# Designing an antibody Fv against a PemK-like toxin

The target is a PemK-like, MazF-like toxin of a type II toxin-antitoxin system from Haloferacales.

Target sequence: MLLEQGAIIWAVDPFKDNGEGRPWLVIGNSEAPFHGEQYICLALTSKTYHDEALPLREDDYDDAPLSMQSHIMPWSVATIERKDIERYVTAVGRHPLEKALERLGRYIDIDD

Starting Fv, numbered sequentially along each chain: VH: QVQLLESGAELARPGASVKLSCKASGYTFSKFSMQWVRQRPGQGLEWIGAILTFGGDTRYSQKFKGKATLTADTSSSTASMQLSSLASEDSAVYYCARDGPVIAYWGQGTSVTVSS VL: DIQMTQSPSSLSASLGGKVTITCKANQDIDNMLAWYQHKPGKGPRLLIYYGSILQSGISSRFSGSGSGRDYSFSISNLEPEDAATYYCLQSIKSPYTFGGGTKLEIK

Predicted structure:
Amino acid sequence: MLLEQGAIIWAVDPFKDNGEGRPWLVIGNSEAPFHGEQYICLALTSKTYHDEALPLREDDYDDAPLSMQSHIMPWSVATIERKDIERYVTAVGRHPLEKALERLGRYIDIDD
Amino acid sequence: QVQLLESGAELARPGASVKLSCKASGYTFSKFSMQWVRQRPGQGLEWIGAILTFGGDTRYSQKFKGKATLTADTSSSTASMQLSSLASEDSAVYYCARDGPVIAYWGQGTSVTVSS
Amino acid sequence: DIQMTQSPSSLSASLGGKVTITCKANQDIDNMLAWYQHKPGKGPRLLIYYGSILQSGISSRFSGSGSGRDYSFSISNLEPEDAATYYCLQSIKSPYTFGGGTKLEIK
Repeated sequence: MLLEQGAIIWAVDPFKDNGEGRPWLVIGNSEAPFHGEQYICLALTSKTYHDEALPLREDDYDDAPLSMQSHIMPWSVATIERKDIERYVTAVGRHPLEKALERLGRYIDIDD
Repeated sequence: QVQLLESGAELARPGASVKLSCKASGYTFSKFSMQWVRQRPGQGLEWIGAILTFGGDTRYSQKFKGKATLTADTSSSTASMQLSSLASEDSAVYYCARDGPVIAYWGQGTSVTVSS
Repeated sequence: DIQMTQSPSSLSASLGGKVTITCKANQDIDNMLAWYQHKPGKGPRLLIYYGSILQSGISSRFSGSGSGRDYSFSISNLEPEDAATYYCLQSIKSPYTFGGGTKLEIK
């Protein structure tokens, strides 16, 4: 069984060297190479956020809301390997996912 | 309403194997991981391992590698743990628990008694 | 692996009193810490999660605090049903680890 786009998972943070997990939003779709063995994700944070971070509201979730006020960091991209996933946490609906992808697209567009 | 119903008490001889089951209801079984925990008489709680039901991946405490085998059957919404090569120290109460944002839902426990 | 040191291992207190139990991790666990009540013959009961958030349906006599490596759990206005063993659990990474437990007796 594959994780659906919009899932929020707890998985190892590849930018830390201590095996600690954090929440990630699955944004990759089934056309990505190695989909199911790897997932393209954006990090979430409940701590001090940047103005470009996207707040999640209670009605943004398709499953139970996260208990802490959380934000999507649309610049914080990683490929998360299945072996590093600890658990499924919840999921977001289509709207927050579309907004995150639009924001990421702005950051990776070609400079003039 | 989330419920985890564990199988009945087991009495086994040393060297045998038993398979404990945990039937889940009230949520989408294939999304959430299932955790397994035991308590030996007079001891604290010990984490055994977890199965990630959406992919079948398992995690084990080092102490239980080779002792415990975790499986899940999404068609019956049942997680199972097989304990092999039973010895007296395997006598304990075994719990299943659903994990998600937090481990909030627990089975009632299954008692396993290993005696000669 | 993350080690959780829970103190004290046992505790005796009077009705109406207050007790405090601590857990210390050997590394930062970023509030991925829960507190459970466990009574014989029943599954553990979640009281506090994310270090300080009270679980729905749990009395506000229970509270949690802390950050980083150091976490505390308190029960105020002790009642007879509070007699139980209490455990902390970290879930920042596998393997998950429990504290050693605190057996609370009400005298």

All structures and binding effects described here are computed, and none is measured.

## The heavy chain and central loops around R87 and Y88

Binding under H:K31Y is predicted to be severely impaired relative to the starting design, which serves as the reference until a variant beats it. (H: and L: mark the binder's heavy and light chains; unprefixed residues are the target's.) In CDR-H1, H:K31 forms a salt bridge with D63 and rests against Y88. Tyrosine removes the charge and adds a rigid ring, either of which may be the problem, but the variant cannot be placed reliably enough to tell.

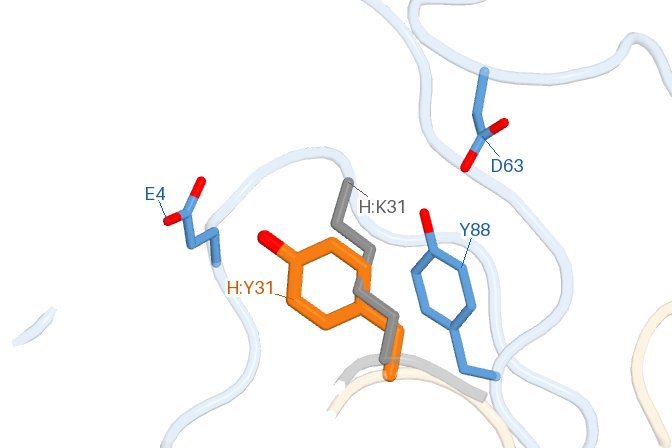
H:K31Y is shown near E4, D63 and Y88, with the old side chain gray, the new one orange and target residues blue. In every panel, a dashed line is a polar contact in that particular model; the text follows the consensus of the predictions, so the two can differ.

H:K31L + H:G100D is expected to make the binder stick far less tightly. Leucine also cannot pair with D63, while aspartate adds a side chain where H:G100, in CDR-H3, hydrogen-bonds to R87 through its backbone. No dependable binding geometry emerges, so the blame cannot be divided.

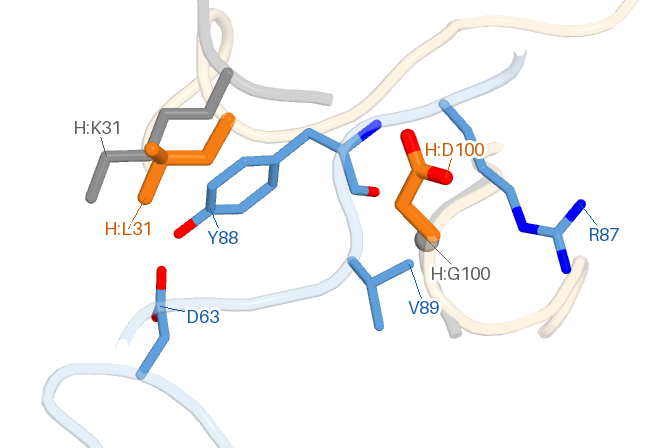
H:K31L + H:G100D is laid onto the earlier design's pose, with D63, R87, Y88 and V89.

Against the reference, H:G100S + L:Y96L is predicted to be far worse. Serine trades the bond to R87 for one to the backbone of Y88. In CDR-L3, leucine lacks the hydroxyl of L:Y96 and loses that residue's bond to R87 too. H:D99 settles against R87, but H:P101 leaves V89 and L:K93 leaves E20. Losing both bonds to the arginine is a plausible cause.

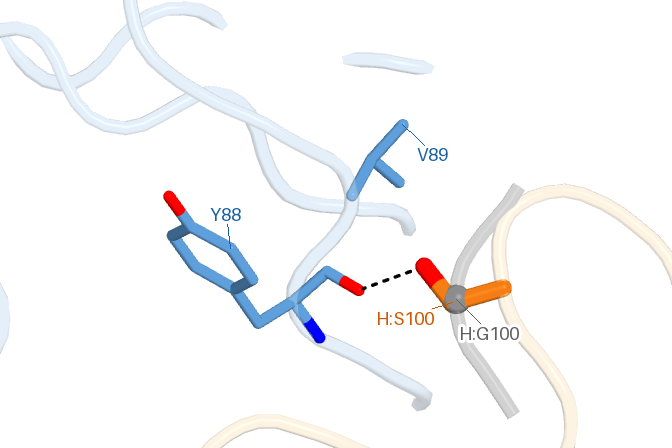
H:G100S is shown beside Y88 and V89.

Modelled binding under H:D99P + L:D28E + L:I92V is badly impaired. The two aspartates only graze the target, whereas L:I92 lies against E20 and makes backbone hydrogen bonds with W10 and G21. The new complex is too uncertain to interpret, though proline could distort CDR-H3 even from a position with little contact.

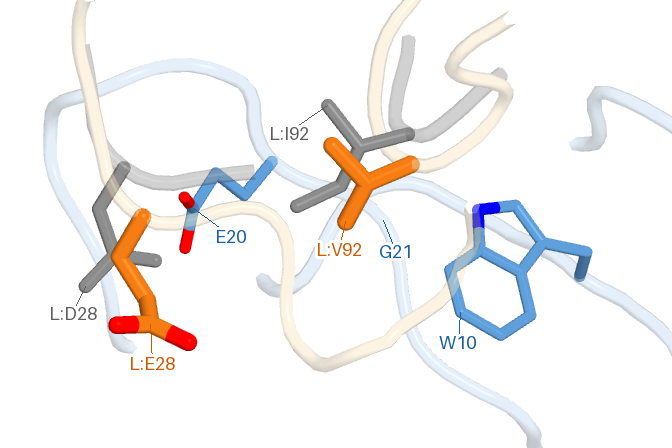
L:I92V and L:D28E are shown with W10, E20 and G21.

Put simply, H:S30G + H:G100S is predicted to loosen the binder's hold, by a plain margin. Removing the H:S30 side chain nearly ends its contact with M1. H:S100 again bonds to the Y88 backbone and now touches V89, while H:P101 leaves V89 and takes over the backbone bond to R87. The loop seems to rearrange around the serine, although either mutation could carry the cost.

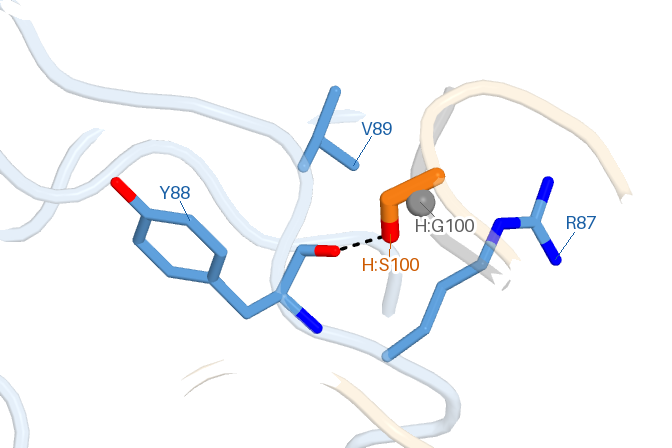
H:G100S is shown with R87, Y88 and V89.

Compared with the reference, L:D28G + L:Y49M + L:S91K is computed to be about equivalent, and is not kept. L:D28 has little contact to lose, and methionine at framework position L:49 only brushes S67, where tyrosine lay against it. L:K91 keeps the backbone bond to R87 and lies along the arginine, so added packing may offset the repulsion between their positive charges.

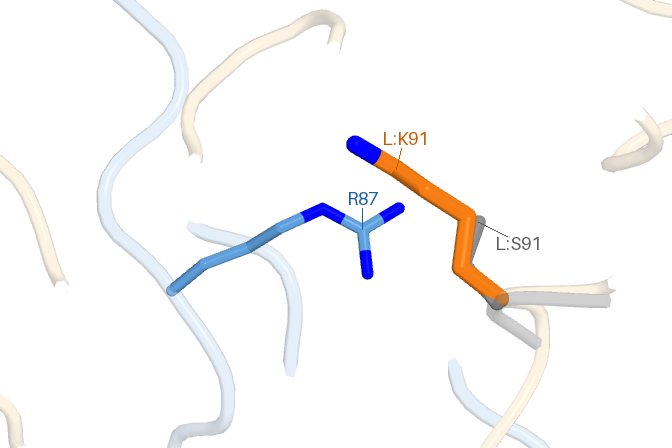
L:S91K is shown next to R87.

## CDR-H2 and its neighbors along R82 to Y88

Binding under H:L52I + L:S94R is predicted to improve, and this variant becomes the reference. In CDR-L3, arginine replaces serine's hydrogen bond to E86 with a salt bridge and side-chain packing, a natural match for a glutamate. In CDR-H2, isoleucine keeps contact with E86 but loses I85. New hydrogen bonds link H:S33 to the E86 backbone and the H:G55 backbone to R82, while L:I92 loses its bond to W10. The charge pair is an attractive explanation, but it is not tested alone.

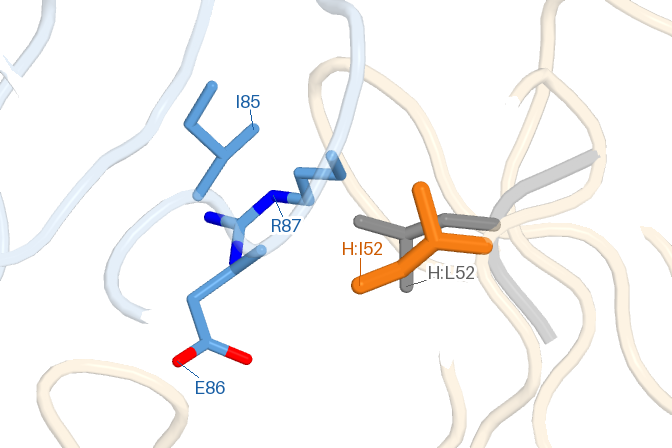
H:L52I is shown with I85, E86 and R87.

H:G55P + H:D99F + L:I92A is expected to weaken the grip drastically. In the new reference, H:G55 bonds to R82, H:D99 forms a salt bridge with R87, and L:I92 covers E20. Proline restricts the backbone, phenylalanine removes the charge and alanine offers less surface. Any of these could matter, and the model finds no convincing fit.

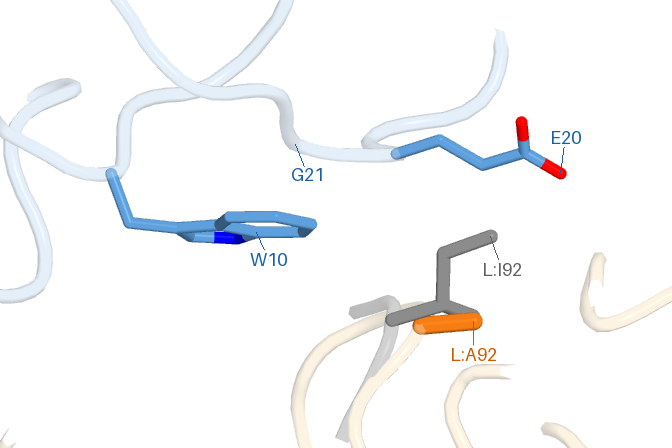
L:I92A is laid onto the earlier design's pose, near W10, E20 and G21.

Against the reference, H:F32H + H:D99G + H:G100M is predicted to fare far worse. It puts a smaller, more polar ring where H:F32 meets Y88, removes the acid facing R87 and adds bulk at H:100. Crowding there is conceivable, but the variant's position on the target remains unresolved.

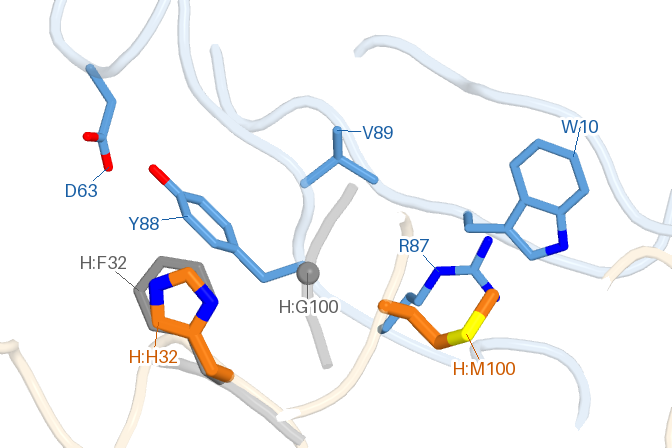
H:G100M and H:F32H are laid onto the earlier design's pose, with W10, D63, R87, Y88 and V89.

Computed binding under H:I52P alone is sharply impaired. Isoleucine sits against E86, while proline hardly reaches it or I85. The damage spreads: H:D57 loses its packing and salt bridge with R82, and H:R59 loses its bond to the I85 backbone. New contacts with K83, R87 and Y88 do not compensate. Proline probably reshapes CDR-H2 in a way that leucine and isoleucine do not.

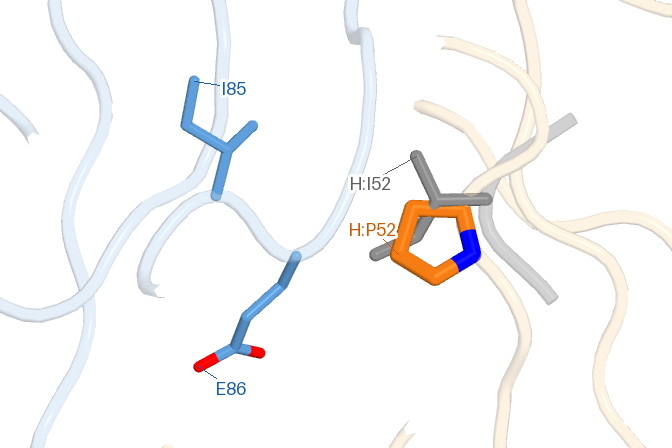
H:I52P is shown beside I85 and E86.

Put simply, H:I52L + L:M32Q + L:Y49L is predicted to make the binder stick more tightly, and all three mutations enter the reference. The restored leucine touches both I85 and E86 again, although H:F54 leaves I85. In CDR-L1, glutamine lies against W10 as methionine did. L:L49 gives up tyrosine's hydrogen bond and most of its contact with S67, while L:I53 gains M68. These mixed changes do not clearly explain the gain.

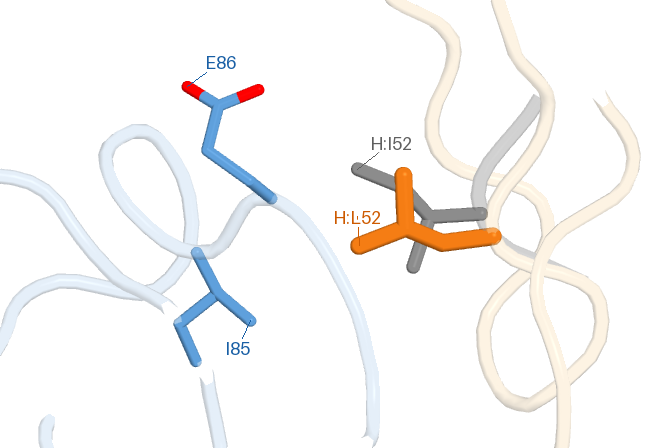
H:I52L is shown with I85 and E86.

## The loop from L66 to M68

Relative to the reference, H:P101E is computed to be better, and it is carried forward. This CDR-H3 proline touches V89 and bonds to R87 through its backbone. Glutamate gives up both contacts and reaches the neighboring target loop, lying against L66 and S67 and hydrogen-bonding to both the backbone and side chain of S67. The credit belongs to this single mutation, probably because a long side chain ending in hydrogen-bond acceptors suits the donors there.

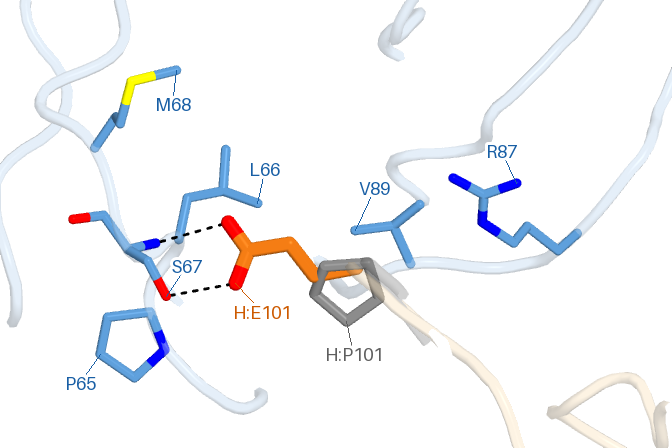
H:P101E is shown with P65, L66, S67, M68, R87 and V89.

Binding under L:Y50R is predicted to be roughly preserved, so the reference stands. This CDR-L2 tyrosine touches S67 and M68, and arginine retains only M68. Its long aliphatic stem may substitute adequately for the ring.

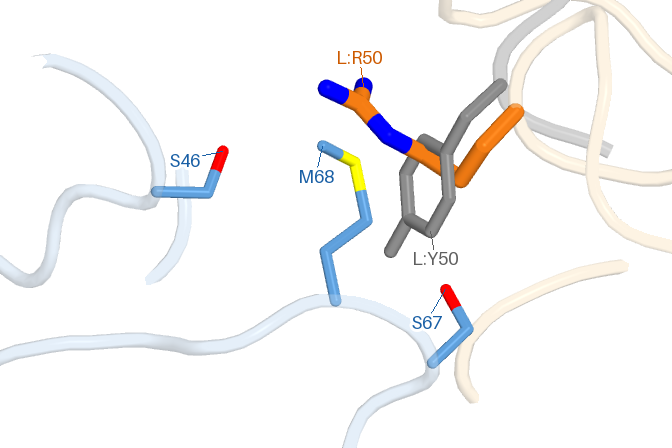
L:Y50R is shown near S46, S67 and M68.

## The heavy-chain loops between M1, R82 and Y88

H:D57Y + H:G100D is expected to make the binder hold far less tightly. Tyrosine still touches R82 but cannot keep aspartate's salt bridge, and H:R59 loses its bonds to the backbones of R82 and I85. H:D100 keeps the R87 bond and adds contact with V89, while H:D99 gains a salt bridge with R87. The visible losses lie in CDR-H2, but the change at H:100 may contribute too.

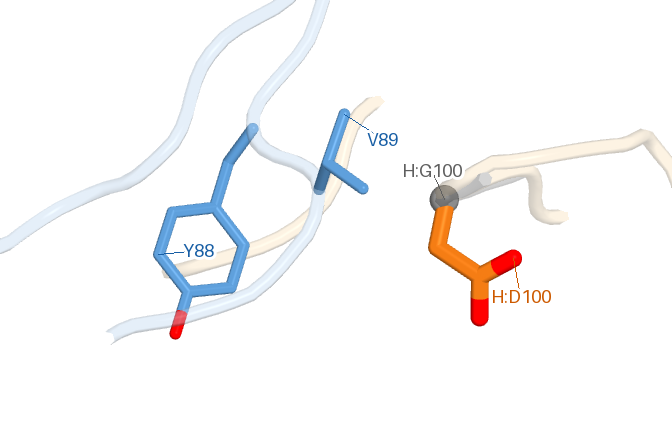
H:G100D is shown beside Y88 and V89.

Against the reference, H:F54L + H:G100S + L:I92H is predicted to be much worse. H:L54 still meets M1 and L3, H:S100 keeps the R87 bond and adds V89, and L:H92 retains isoleucine's contacts while adding a hydrogen bond to E20. L:K93 shifts its packing from E20 to N18. The contacts do not account for so large a drop.

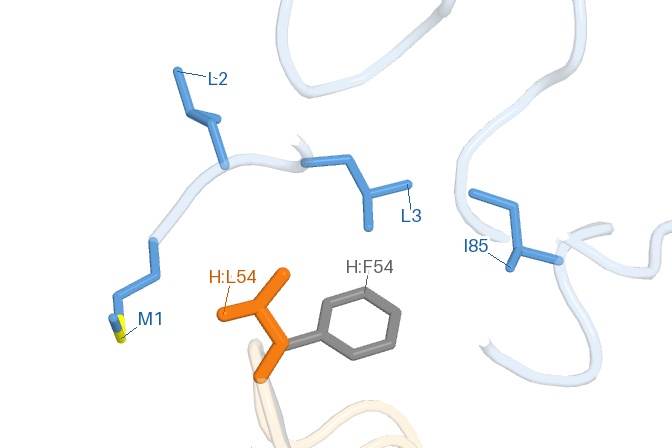
H:F54L is shown with M1, L2, L3 and I85.

Modelled binding under H:F32Y + H:T53I + H:G55S is about unchanged, and the mutations are not adopted. Tyrosine keeps the ring against Y88 and adds a hydrogen bond to D63, with no evident net benefit. Position H:53 makes no stable contact either way, and H:55 only skims M1 and R82.

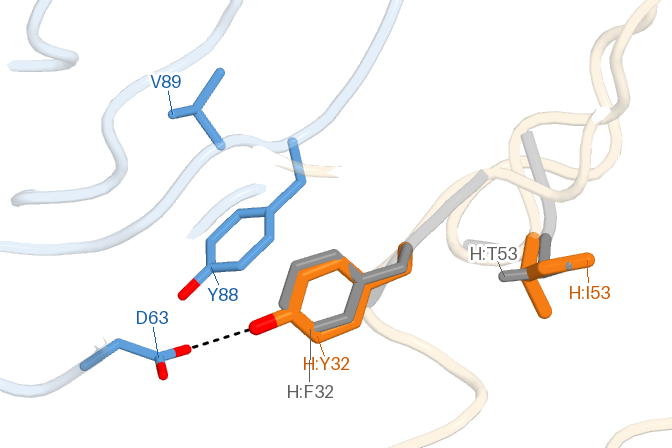
H:F32Y and H:T53I are shown with D63, Y88 and V89.

## What the target wants from a binder

The best design carries H:P101E + L:M32Q + L:Y49L + L:S94R, with H:52 back at leucine. It is predicted to bind far better than the start, with a confidently modelled interface.

Final Fv: VH: QVQLLESGAELARPGASVKLSCKASGYTFSKFSMQWVRQRPGQGLEWIGAILTFGGDTRYSQKFKGKATLTADTSSSTASMQLSSLASEDSAVYYCARDGEVIAYWGQGTSVTVSS VL: DIQMTQSPSSLSASLGGKVTITCKANQDIDNQLAWYQHKPGKGPRLLILYGSILQSGISSRFSGSGSGRDYSFSISNLEPEDAATYYCLQSIKRPYTFGGGTKLEIK

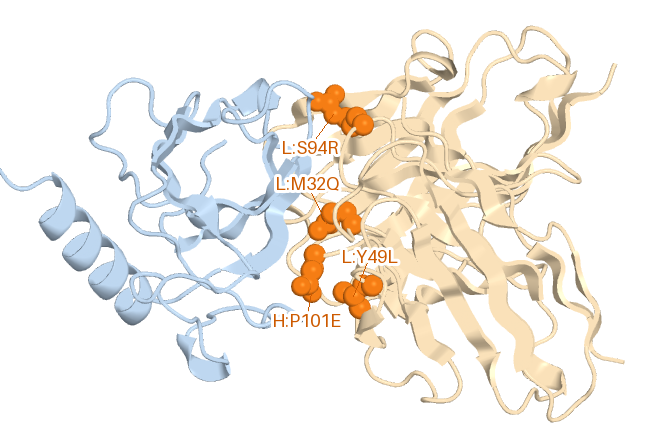
The final complex shows the target in pale blue, the binder in pale orange and side chains that differ from the start as orange spheres.

The predictions favor a binder that follows the target from R82 to Y88 with matched charges and hydrogen bonds. Acidic H:D57 pairs with R82, basic L:R94 pairs with E86, H:R59 and H:S33 engage the target's backbone, and H:G100 and L:Y96 hold R87. Around these, the favored design has leucine at H:52 against I85 and E86, and an aromatic ring at H:32 against Y88. The clearest single gain comes from glutamate at H:101, reaching S67.

At the edges, it retains H:F54 against M1 and L3, L:D30 paired with K47, and L:I92 and L:K93 along N18 to G21. Positions L:32, L:49 and L:50 appear more tolerant of substitution.

The predictions argue against tyrosine at H:31 and proline at H:52, each costly alone. Every variant that replaces H:G100, H:D99 or L:I92 also loses ground, but always alongside other mutations, so keeping those three is a sensible precaution whose individual value remains untested.